Designing a minibinder for a nickel superoxide dismutase maturation protease

The target is the nickel-type superoxide dismutase maturation protease of a Candidatus Saccharibacteria bacterium, possibly just one domain of it.

Target sequence: MKKMLYIRRVVGKSMWPILDPEQVVLVMRKRRYREEDVVVILHDGKEKIKRIREEHRGRFDMRGDNPARSTDSRHFGLIEKSDIIGKVIWPRV

The starting design, a helical binder of 76 residues: NNPESERELEENIDVIMDLIAEYVKRRGDPELVKAVAERRAQPNPVAALREILDILERHGIDVSALRAALAEIEAQ

Co-folded model of the target and the binder:
């Protein structure tokens, strides 16, 4: 089986105040992801933390939780499941 | 029962253990750091993690997502 759990450190304020910069989170790979899951995605060669707004035919519409400091999928397009590294499962978000 | 599956379970448990170690270190609670390290040394990694989660919970830390994660990786 492939590795399921990862530790990641939050960079930036796109999820503030839900996640503080430099906070360590536990990320878990899931078979499926649901609306309102907070996920780590790989986009433009960078890892980003976003919340799933909705699913569109197996692709995901994303947003940050901090509207002042984040972009959403209108700016960078829908995300394929294969580009989701995993769901933030701890701390509670 | 598969040796590869057991190795992968241990690797995933180690991720949770590393997370906990960093978390308790950042809290600045040396007694808790010591208690976690002592339990981590035992040979059964699932039992070790369960004991550590019990300790964290007694210290007021919400570990419910970590318990669920352990259950998920055990079910694989």
């Amino acid at each position: 089986m492939k590795k399921m759990l990862y530790i990641r450190r939050v960079v930036g304020k796109s999820m503030w105040p839900i996640l503080d910069p430099e906070q360590v989170v536990l990320v878990m790979r899931k078979r499926r992801y649901r609306e309102e899951d907070v996920v780590v995605i790989l986009h433009d060669g960078k890892e980003k933390i976003k919340r799933i707004r909705e699913e569109h035919r197996g692709r995901f519409d994303m947003r940050g939780d901090n509207p002042a400091r984040s972009t959403d999928s209108r700016h960078f397009g829908l995300i394929e499941k294969s580009d989701i590294i995993g769901k933030v499962i701890w701390p509670r978000v | 029962n598969n040796p590869e599956s057991e190795r992968e379970l241990e690797e995933n448990i180690d991720v949770i253990m590393d997370l906990i170690a960093e978390y308790v270190k950042r809290r600045g609670d040396p007694e808790l750091v010591k208690a976690v390290a002592e339990r981590r040394a035992q040979p059964n990694p699932v039992a070790a993690l369960r004991e550590i989660l019990d300790i964290l919970e007694r210290h007021g830390i919400d570990v419910s997502a970590l318990r669920a994660a352990l259950a998920e990786i055990e079910a694989q």

The site spans the target's N-terminal segment and a neighboring sheet surface. Met1, Met4, Leu5, Ile7, Val24, Leu26, Met28 and Trp90 offer nonpolar side chains, with charged residues such as Arg9 and Lys30 nearby. The binder meets it mainly with helices 1 and 4.

Every gain, loss and tie below is estimated by computation rather than measured, as is every structure. Each variant is built on and compared with the current lead, the best design so far.

1. What happens with histidine in place of Tyr23, on binder helix 1? Prediction: The ranking holds about level. Both rings rest against the target's Trp90, so the smaller, more polar one appears adequate for this contact. The starting design remains the current lead.

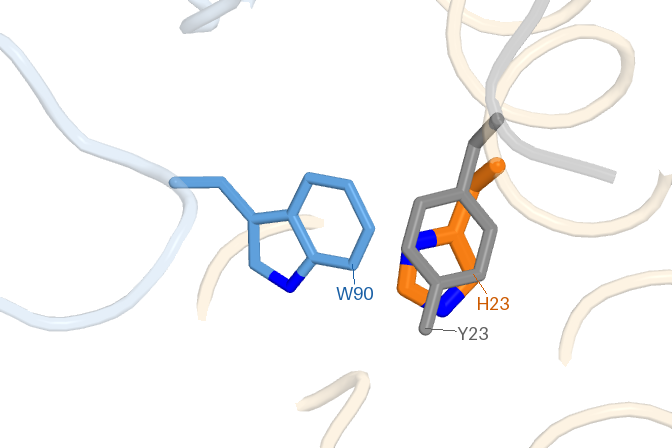
Histidine in place of Tyr23 beside target Trp90, with the old side chain gray, the new one orange and target residues blue. These views use one predicted model apiece and draw its polar contacts as dashes; the description keeps to bonds found in a majority of the models.

2. How does lysine in place of Asn12, also on helix 1, fare? Prediction: It ranks worse and is dropped. Asparagine hydrogen-bonds to the backbone of target Met4 and Leu5, whereas lysine only leans against those residues. Binder Glu8 also loses its packing with target Met1. Lysine cannot accept hydrogen bonds from backbone NH groups, which may explain the decline.

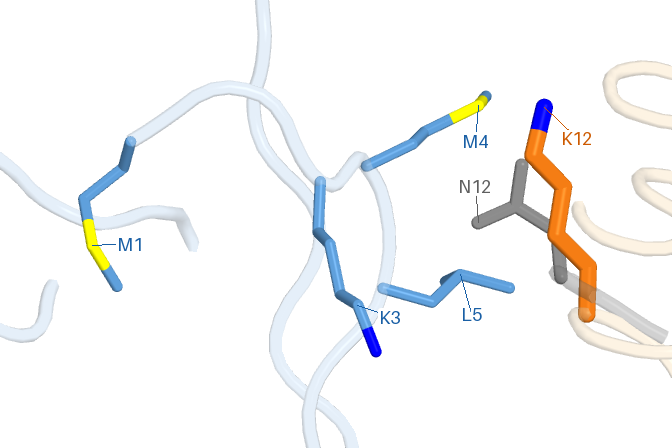
Lysine in place of Asn12, with target Met1, Lys3, Met4 and Leu5.

3. What about threonine in place of Asp62, in a binder loop, with phenylalanine in place of Ala65 on helix 4? Prediction: This variant is less likely to bind, by the model. Where alanine only grazed the target, phenylalanine reaches its Leu26 and Trp90. But position 62 loses its backbone hydrogen bond to Trp90, and binder Leu19 parts from target Ile7 and Trp90. The ring may displace existing contacts, though either mutation could be responsible. Neither is kept.

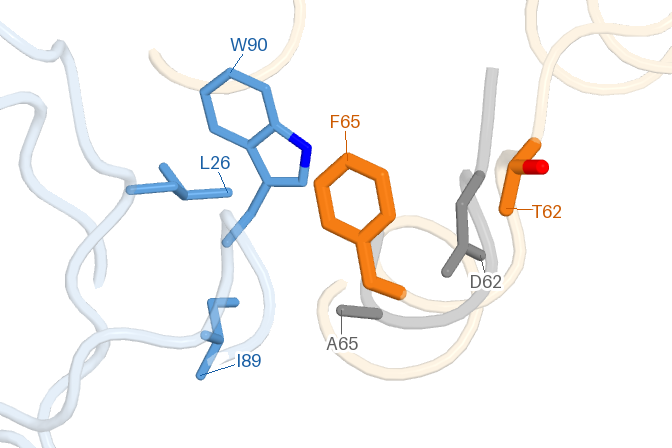
Threonine in place of Asp62 and phenylalanine in place of Ala65, with target Leu26, Ile89 and Trp90.

4. Does arginine in place of Asp18, on helix 1, make a difference? Prediction: Hardly any, and the current lead stands. Both side chains only brush the target's Ile7, so the reversed charge probably has little to act on.

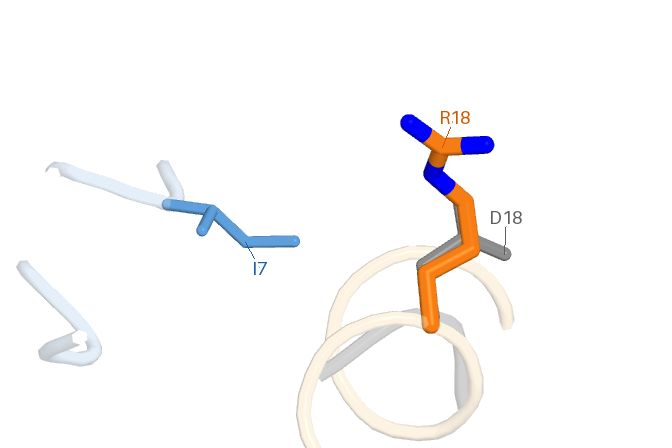
Arginine in place of Asp18, near target Ile7.

5. What comes of leucine in place of Asn12, with phenylalanine in place of Leu66 on helix 4? Prediction: The pair ranks far worse and is discarded. Leucine touches target Met4 and Leu5, but its hydrocarbon side chain cannot hydrogen-bond to their backbone. Phenylalanine keeps the contact with target Trp90 and adds Leu26, while binder Glu22 loses its salt bridge to target Arg9. The missing hydrogen bonds are a plausible cause, although the two mutations are not separated here.

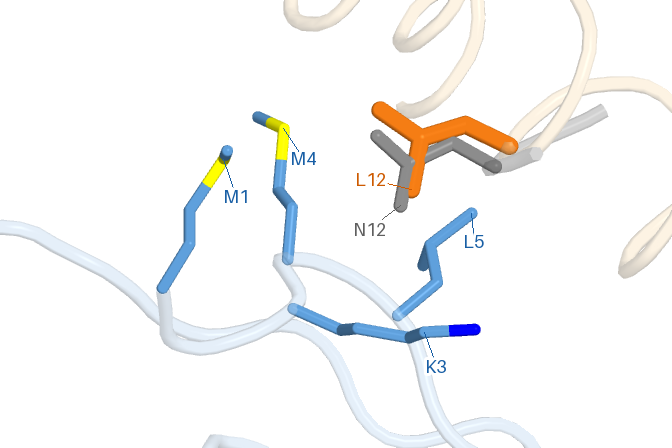
Leucine in place of Asn12, with target Met1, Lys3, Met4 and Leu5.

6. What is the effect of glutamate in place of Ala47, on helix 3? Prediction: The variant ranks about the same and is not adopted. Neither residue makes a lasting contact with the target. The salt bridge from binder Glu22 to target Arg9 disappears here too, suggesting that its loss alone costs little.

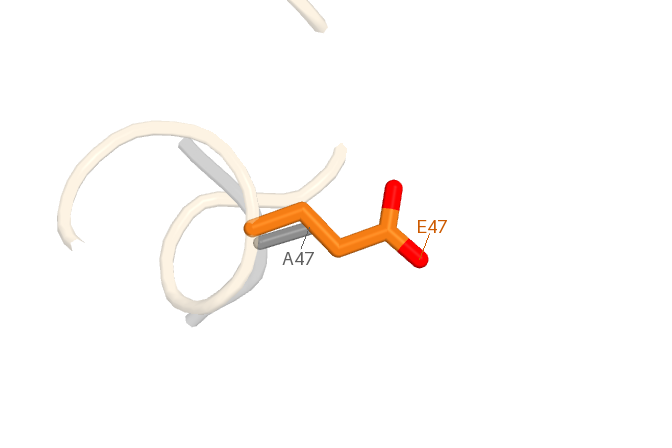
Glutamate in place of Ala47, with no target residue close enough to show.

7. How does the design respond to arginine in place of Glu72, on helix 4? Prediction: It is about as likely to bind, by the model. Both side chains lie against target Met28, but a salt bridge with target Lys30 gives way to two positive charges side by side. Binder Asn12 also loses its hydrogen bond to target Leu5. The contacts do not explain why this is tolerated. Glu72 stays.

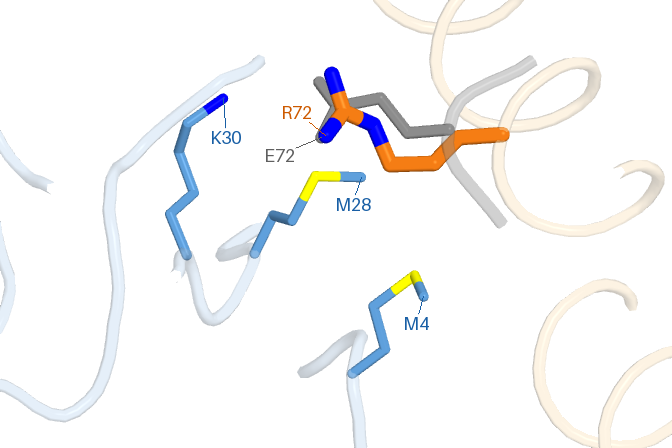
Arginine in place of Glu72, with target Met4, Met28 and Lys30.

8. Where does glutamate in place of Asn12 leave the design? Prediction: It ranks better and becomes the current lead. Glutamate preserves the hydrogen bonds to the backbone of target Met4 and Leu5, and its longer side chain extends the packing from Leu5 to Met1 and Met4. A carboxylate is a good acceptor for backbone NH groups, and its negative charge may also suit a segment carrying the target's Lys2 and Lys3.

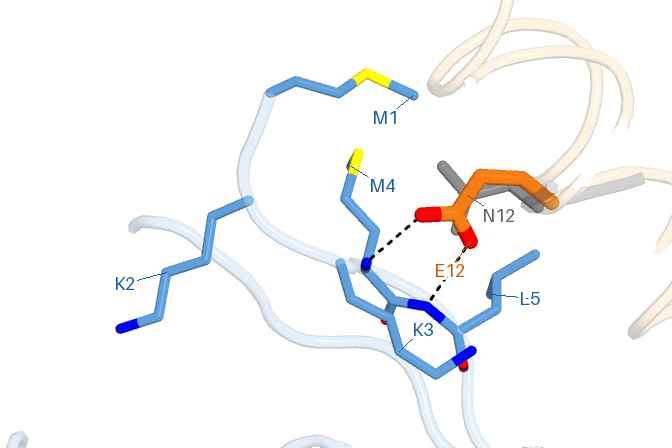
Glutamate in place of Asn12, with target Met1 through Leu5.

9. What follows from tyrosine in place of Val15, on helix 1, and tyrosine in place of Glu72? Prediction: Binding is far less likely, by the model, and both are rejected. Valine nestles against target Leu5, Tyr6 and Ile7; tyrosine gives up Leu5 but hydrogen-bonds to the Ile7 backbone. Binder Tyr72 trades target Met28 and Lys30 for Met4, and binder Glu12 loses its hold on Met4. The bulky rings may push helix 1 out of position, though their separate effects are unknown.

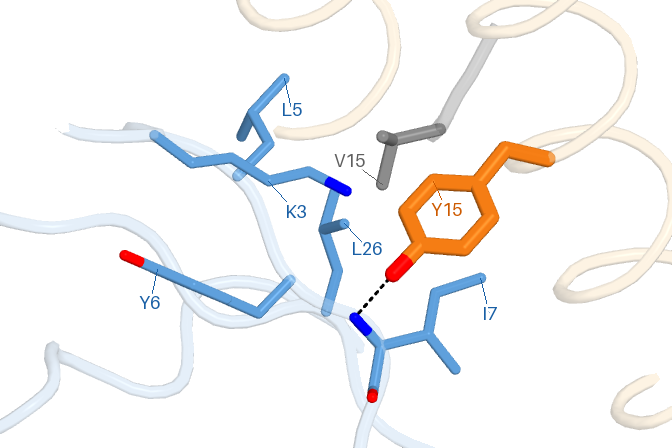
Tyrosine in place of Val15, with target Leu5, Tyr6, Ile7 and Leu26.

10. How do arginine in place of Glu12 and leucine in place of Tyr23 perform together? Prediction: They rank far worse, so the current lead is unchanged. Arginine still touches target Met4 and Leu5 but loses their backbone hydrogen bonds and the Met1 contact. Leucine meets target Trp90 as tyrosine did, while binder Asp62 loses its hydrogen bond to that residue. The earlier lysine result points toward position 12, without clearing the leucine.

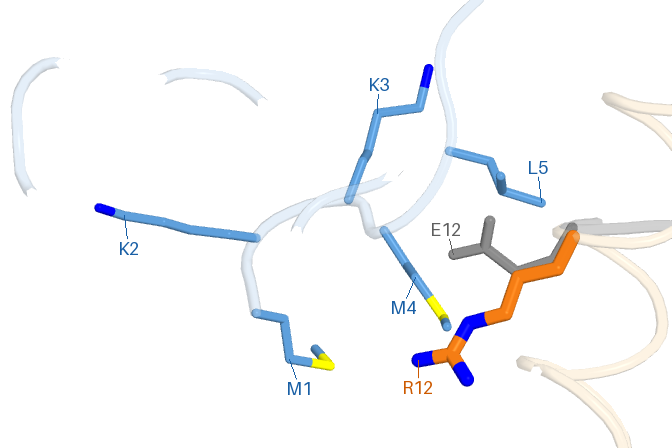
Arginine in place of Glu12, with target Met1 through Leu5.

11. What do phenylalanine in place of Leu19 and leucine in place of Arg26, both on helix 1, do? Prediction: The ranking barely moves, and neither is retained. Phenylalanine adds target Val24 and Val25 to the existing contacts with Ile7, Leu26 and Trp90. The new leucine removes a positive charge near target Arg9 but has no steady contact itself. Binder Asp62 and Ala65 lose their contacts with Trp90, so gains and losses may cancel.

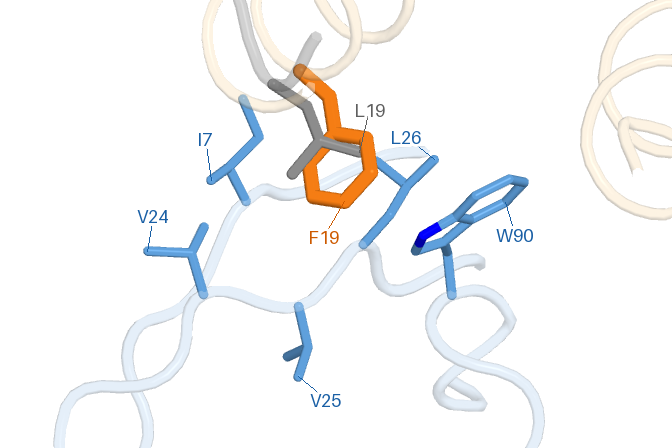
Phenylalanine in place of Leu19, with target Ile7, Val24, Val25, Leu26 and Trp90.

12. What results from tyrosine in place of Glu12, plus leucine in place of Ala69 on helix 4? Prediction: This combination ranks worse and is set aside. Tyrosine lies against target Met4 and Leu5 without glutamate's backbone hydrogen bonds. Leucine keeps target Met28 and reaches Leu5, while binder Glu72 slips off Met28. Added nonpolar contact seems not to replace the lost bonds, though either mutation may contribute.

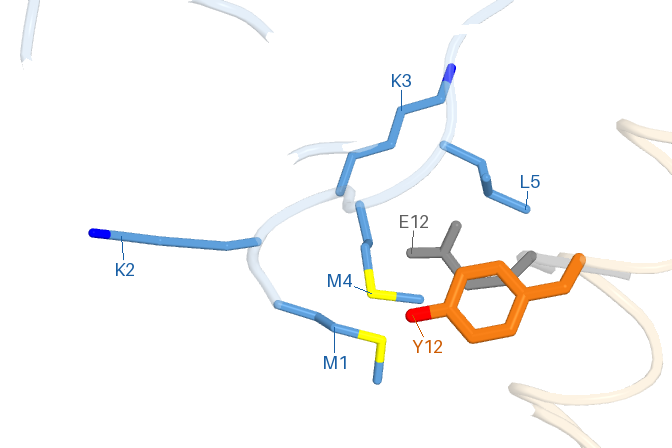
Tyrosine in place of Glu12, with target Met1 through Leu5.

13. How about phenylalanine in place of Glu8, on helix 1, with alanine in place of Leu19? Prediction: The variant is more likely to bind, by the model, and takes over as the current lead. Phenylalanine gives up a hydrogen bond to the target's Met1 backbone but lies against both Met1 and Met4, whose flexible, nonpolar side chains suit an aromatic ring. Alanine keeps target Ile7 and Leu26 and releases Trp90. Binder Asp18, Ile20 and Tyr23 gain contacts with target Ile7, Trp90 and Pro91, respectively. The smaller side chain may let the helix settle closer, but the credit belongs to the pair.

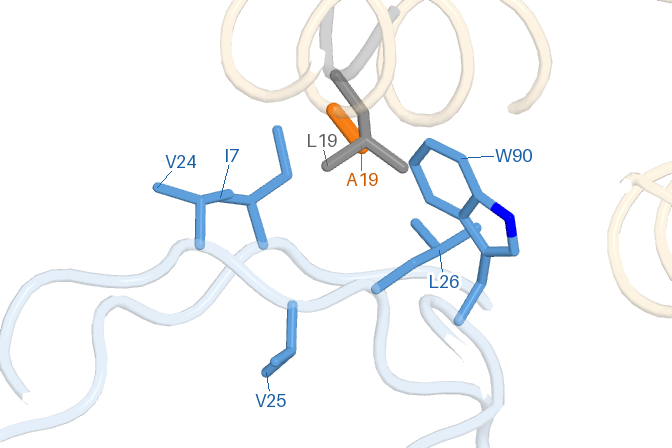
Alanine in place of Leu19, with target Ile7, Val24, Val25, Leu26 and Trp90.

14. What changes with serine in place of Ala65? Prediction: The two designs rank about equally. Alanine skims target Ile89 and Trp90, while serine sits against Ile89 and hydrogen-bonds to its backbone. The new bond may only repay the cost of taking a hydroxyl out of water. Ala65 stays.

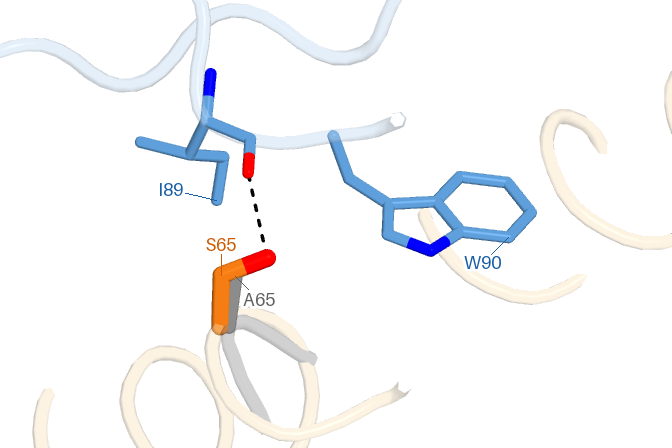
Serine in place of Ala65, with target Ile89 and Trp90.

15. What is the outcome of arginine in place of Glu12 and arginine in place of Leu66? Prediction: The variant ranks far worse and is abandoned. The model cannot place it reliably on the target, so no new contacts can be described. The mutations remove the carboxylate bonded to the backbone of target Met4 and Leu5, and put a charge where leucine met target Trp90. Either could be disruptive.

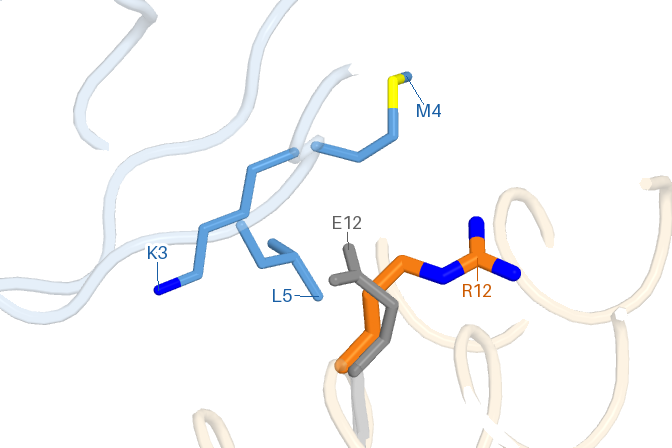
Arginine in place of Glu12, with target Lys3, Met4 and Leu5.

16. Does serine in place of Asp62 alter the picture? Prediction: Binding is about equally likely, by the model. The current lead's salt bridge to target Arg92 goes, but the backbone hydrogen bond to target Trp90 survives. The charge pair therefore looks dispensable, although Asp62 remains.

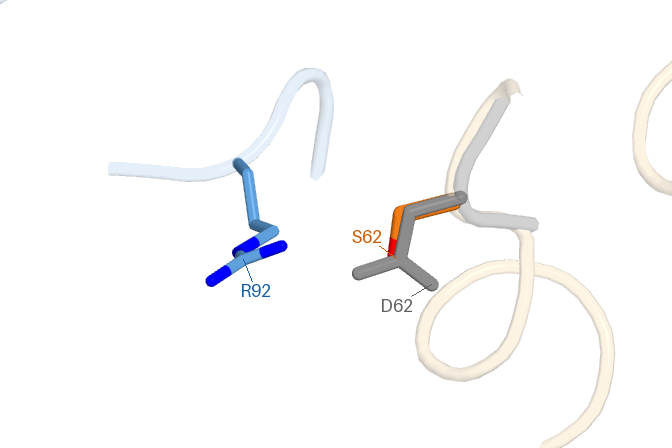
Serine in place of Asp62, near target Arg92.

17. What happens with glycine in place of Asp18 and phenylalanine in place of Leu66? Prediction: The result is a near tie, and the current lead carries on. Glycine loses most of the contact with target Ile7, while phenylalanine keeps target Trp90 and adds Leu26. Binder Ile20 and Tyr23 lose target Trp90 and Pro91, respectively. That Phe66 is tolerated here casts suspicion on Leu12 in variant 5, though the surrounding sequence differs.

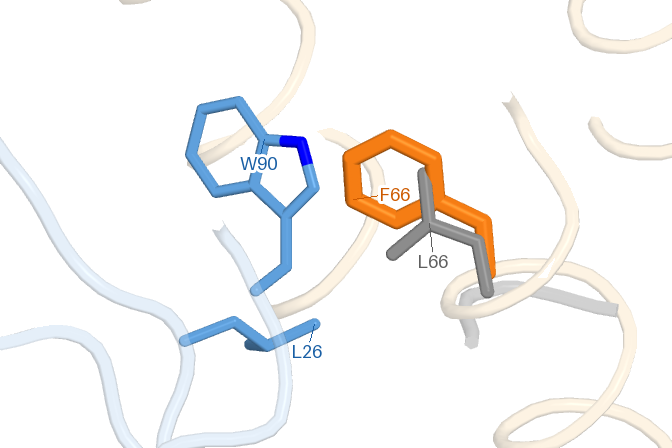
Phenylalanine in place of Leu66, with target Leu26 and Trp90.

18. How does alanine in place of Pro45, on helix 3, combine with serine in place of Ala65? Prediction: There is no clear change in rank, and neither is carried forward. Position 45 stays away from the target with either residue. Serine again hydrogen-bonds to the backbone of target Ile89, with no more benefit than it showed alone.

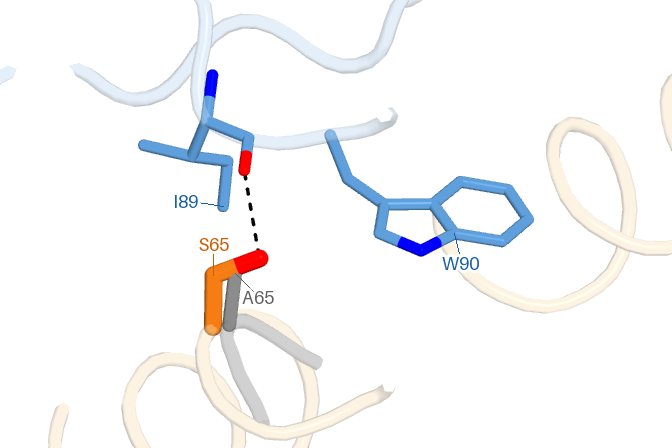
Serine in place of Ala65, beside target Ile89 and Trp90.

19. What does leucine in place of Ala21, on helix 1, do? Prediction: It ranks much like the current lead, which stays. Neither side chain holds a contact with the target, so the extra nonpolar surface presumably goes unused.

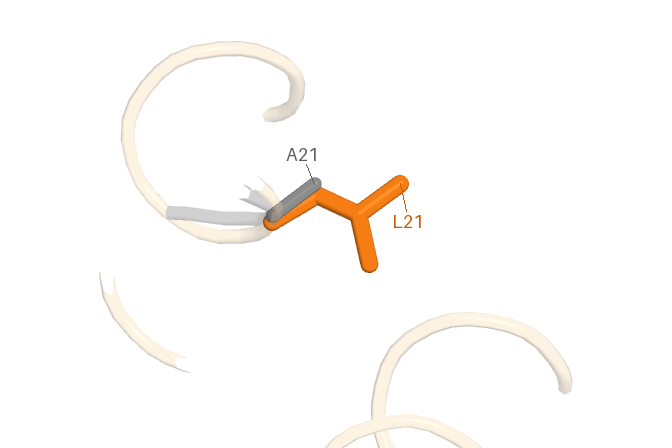
Leucine in place of Ala21, with no target residue near enough to draw.

The best design overall is variant 13, which carries Phe8, Glu12 and Ala19. It ranks far better than the starting design, and its interface is predicted with confidence.

Final sequence: NNPESERFLEEEIDVIMDAIAEYVKRRGDPELVKAVAERRAQPNPVAALREILDILERHGIDVSALRAALAEIEAQ

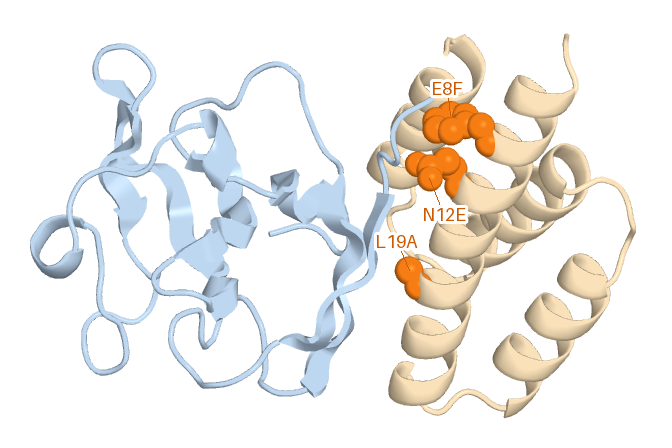
The final complex, with the target pale blue, the binder pale orange and the side chains that differ from the start as orange spheres.

What does this target want from a binder? Most clearly, the predictions favor a hydrogen-bond acceptor at binder position 12, facing the backbone of target Met4 and Leu5. Glutamate ranks above asparagine, and every variant with lysine, arginine, leucine or tyrosine there ranks worse, although only lysine is tested alone.

Along the rest of helix 1, they favor an aromatic ring at position 8 against target Met1 and Met4, together with a small residue at 19 over target Ile7 and Leu26. Compact nonpolar side chains at binder positions 15 and 16 cover target Leu5. The target's Trp90 is surrounded by binder Ile20, Tyr23 and Leu66, with a backbone hydrogen bond from position 62.

The predictions discourage positive charge at position 12 and, less certainly because these come only in pairs, large rings at 15, 65 or 72 and arginine at 66. The salt bridges from binder positions 22, 62 and 72 each appear expendable, and the mutations tried at 21, 45 and 47, which do not reach the target, bring no predicted gain.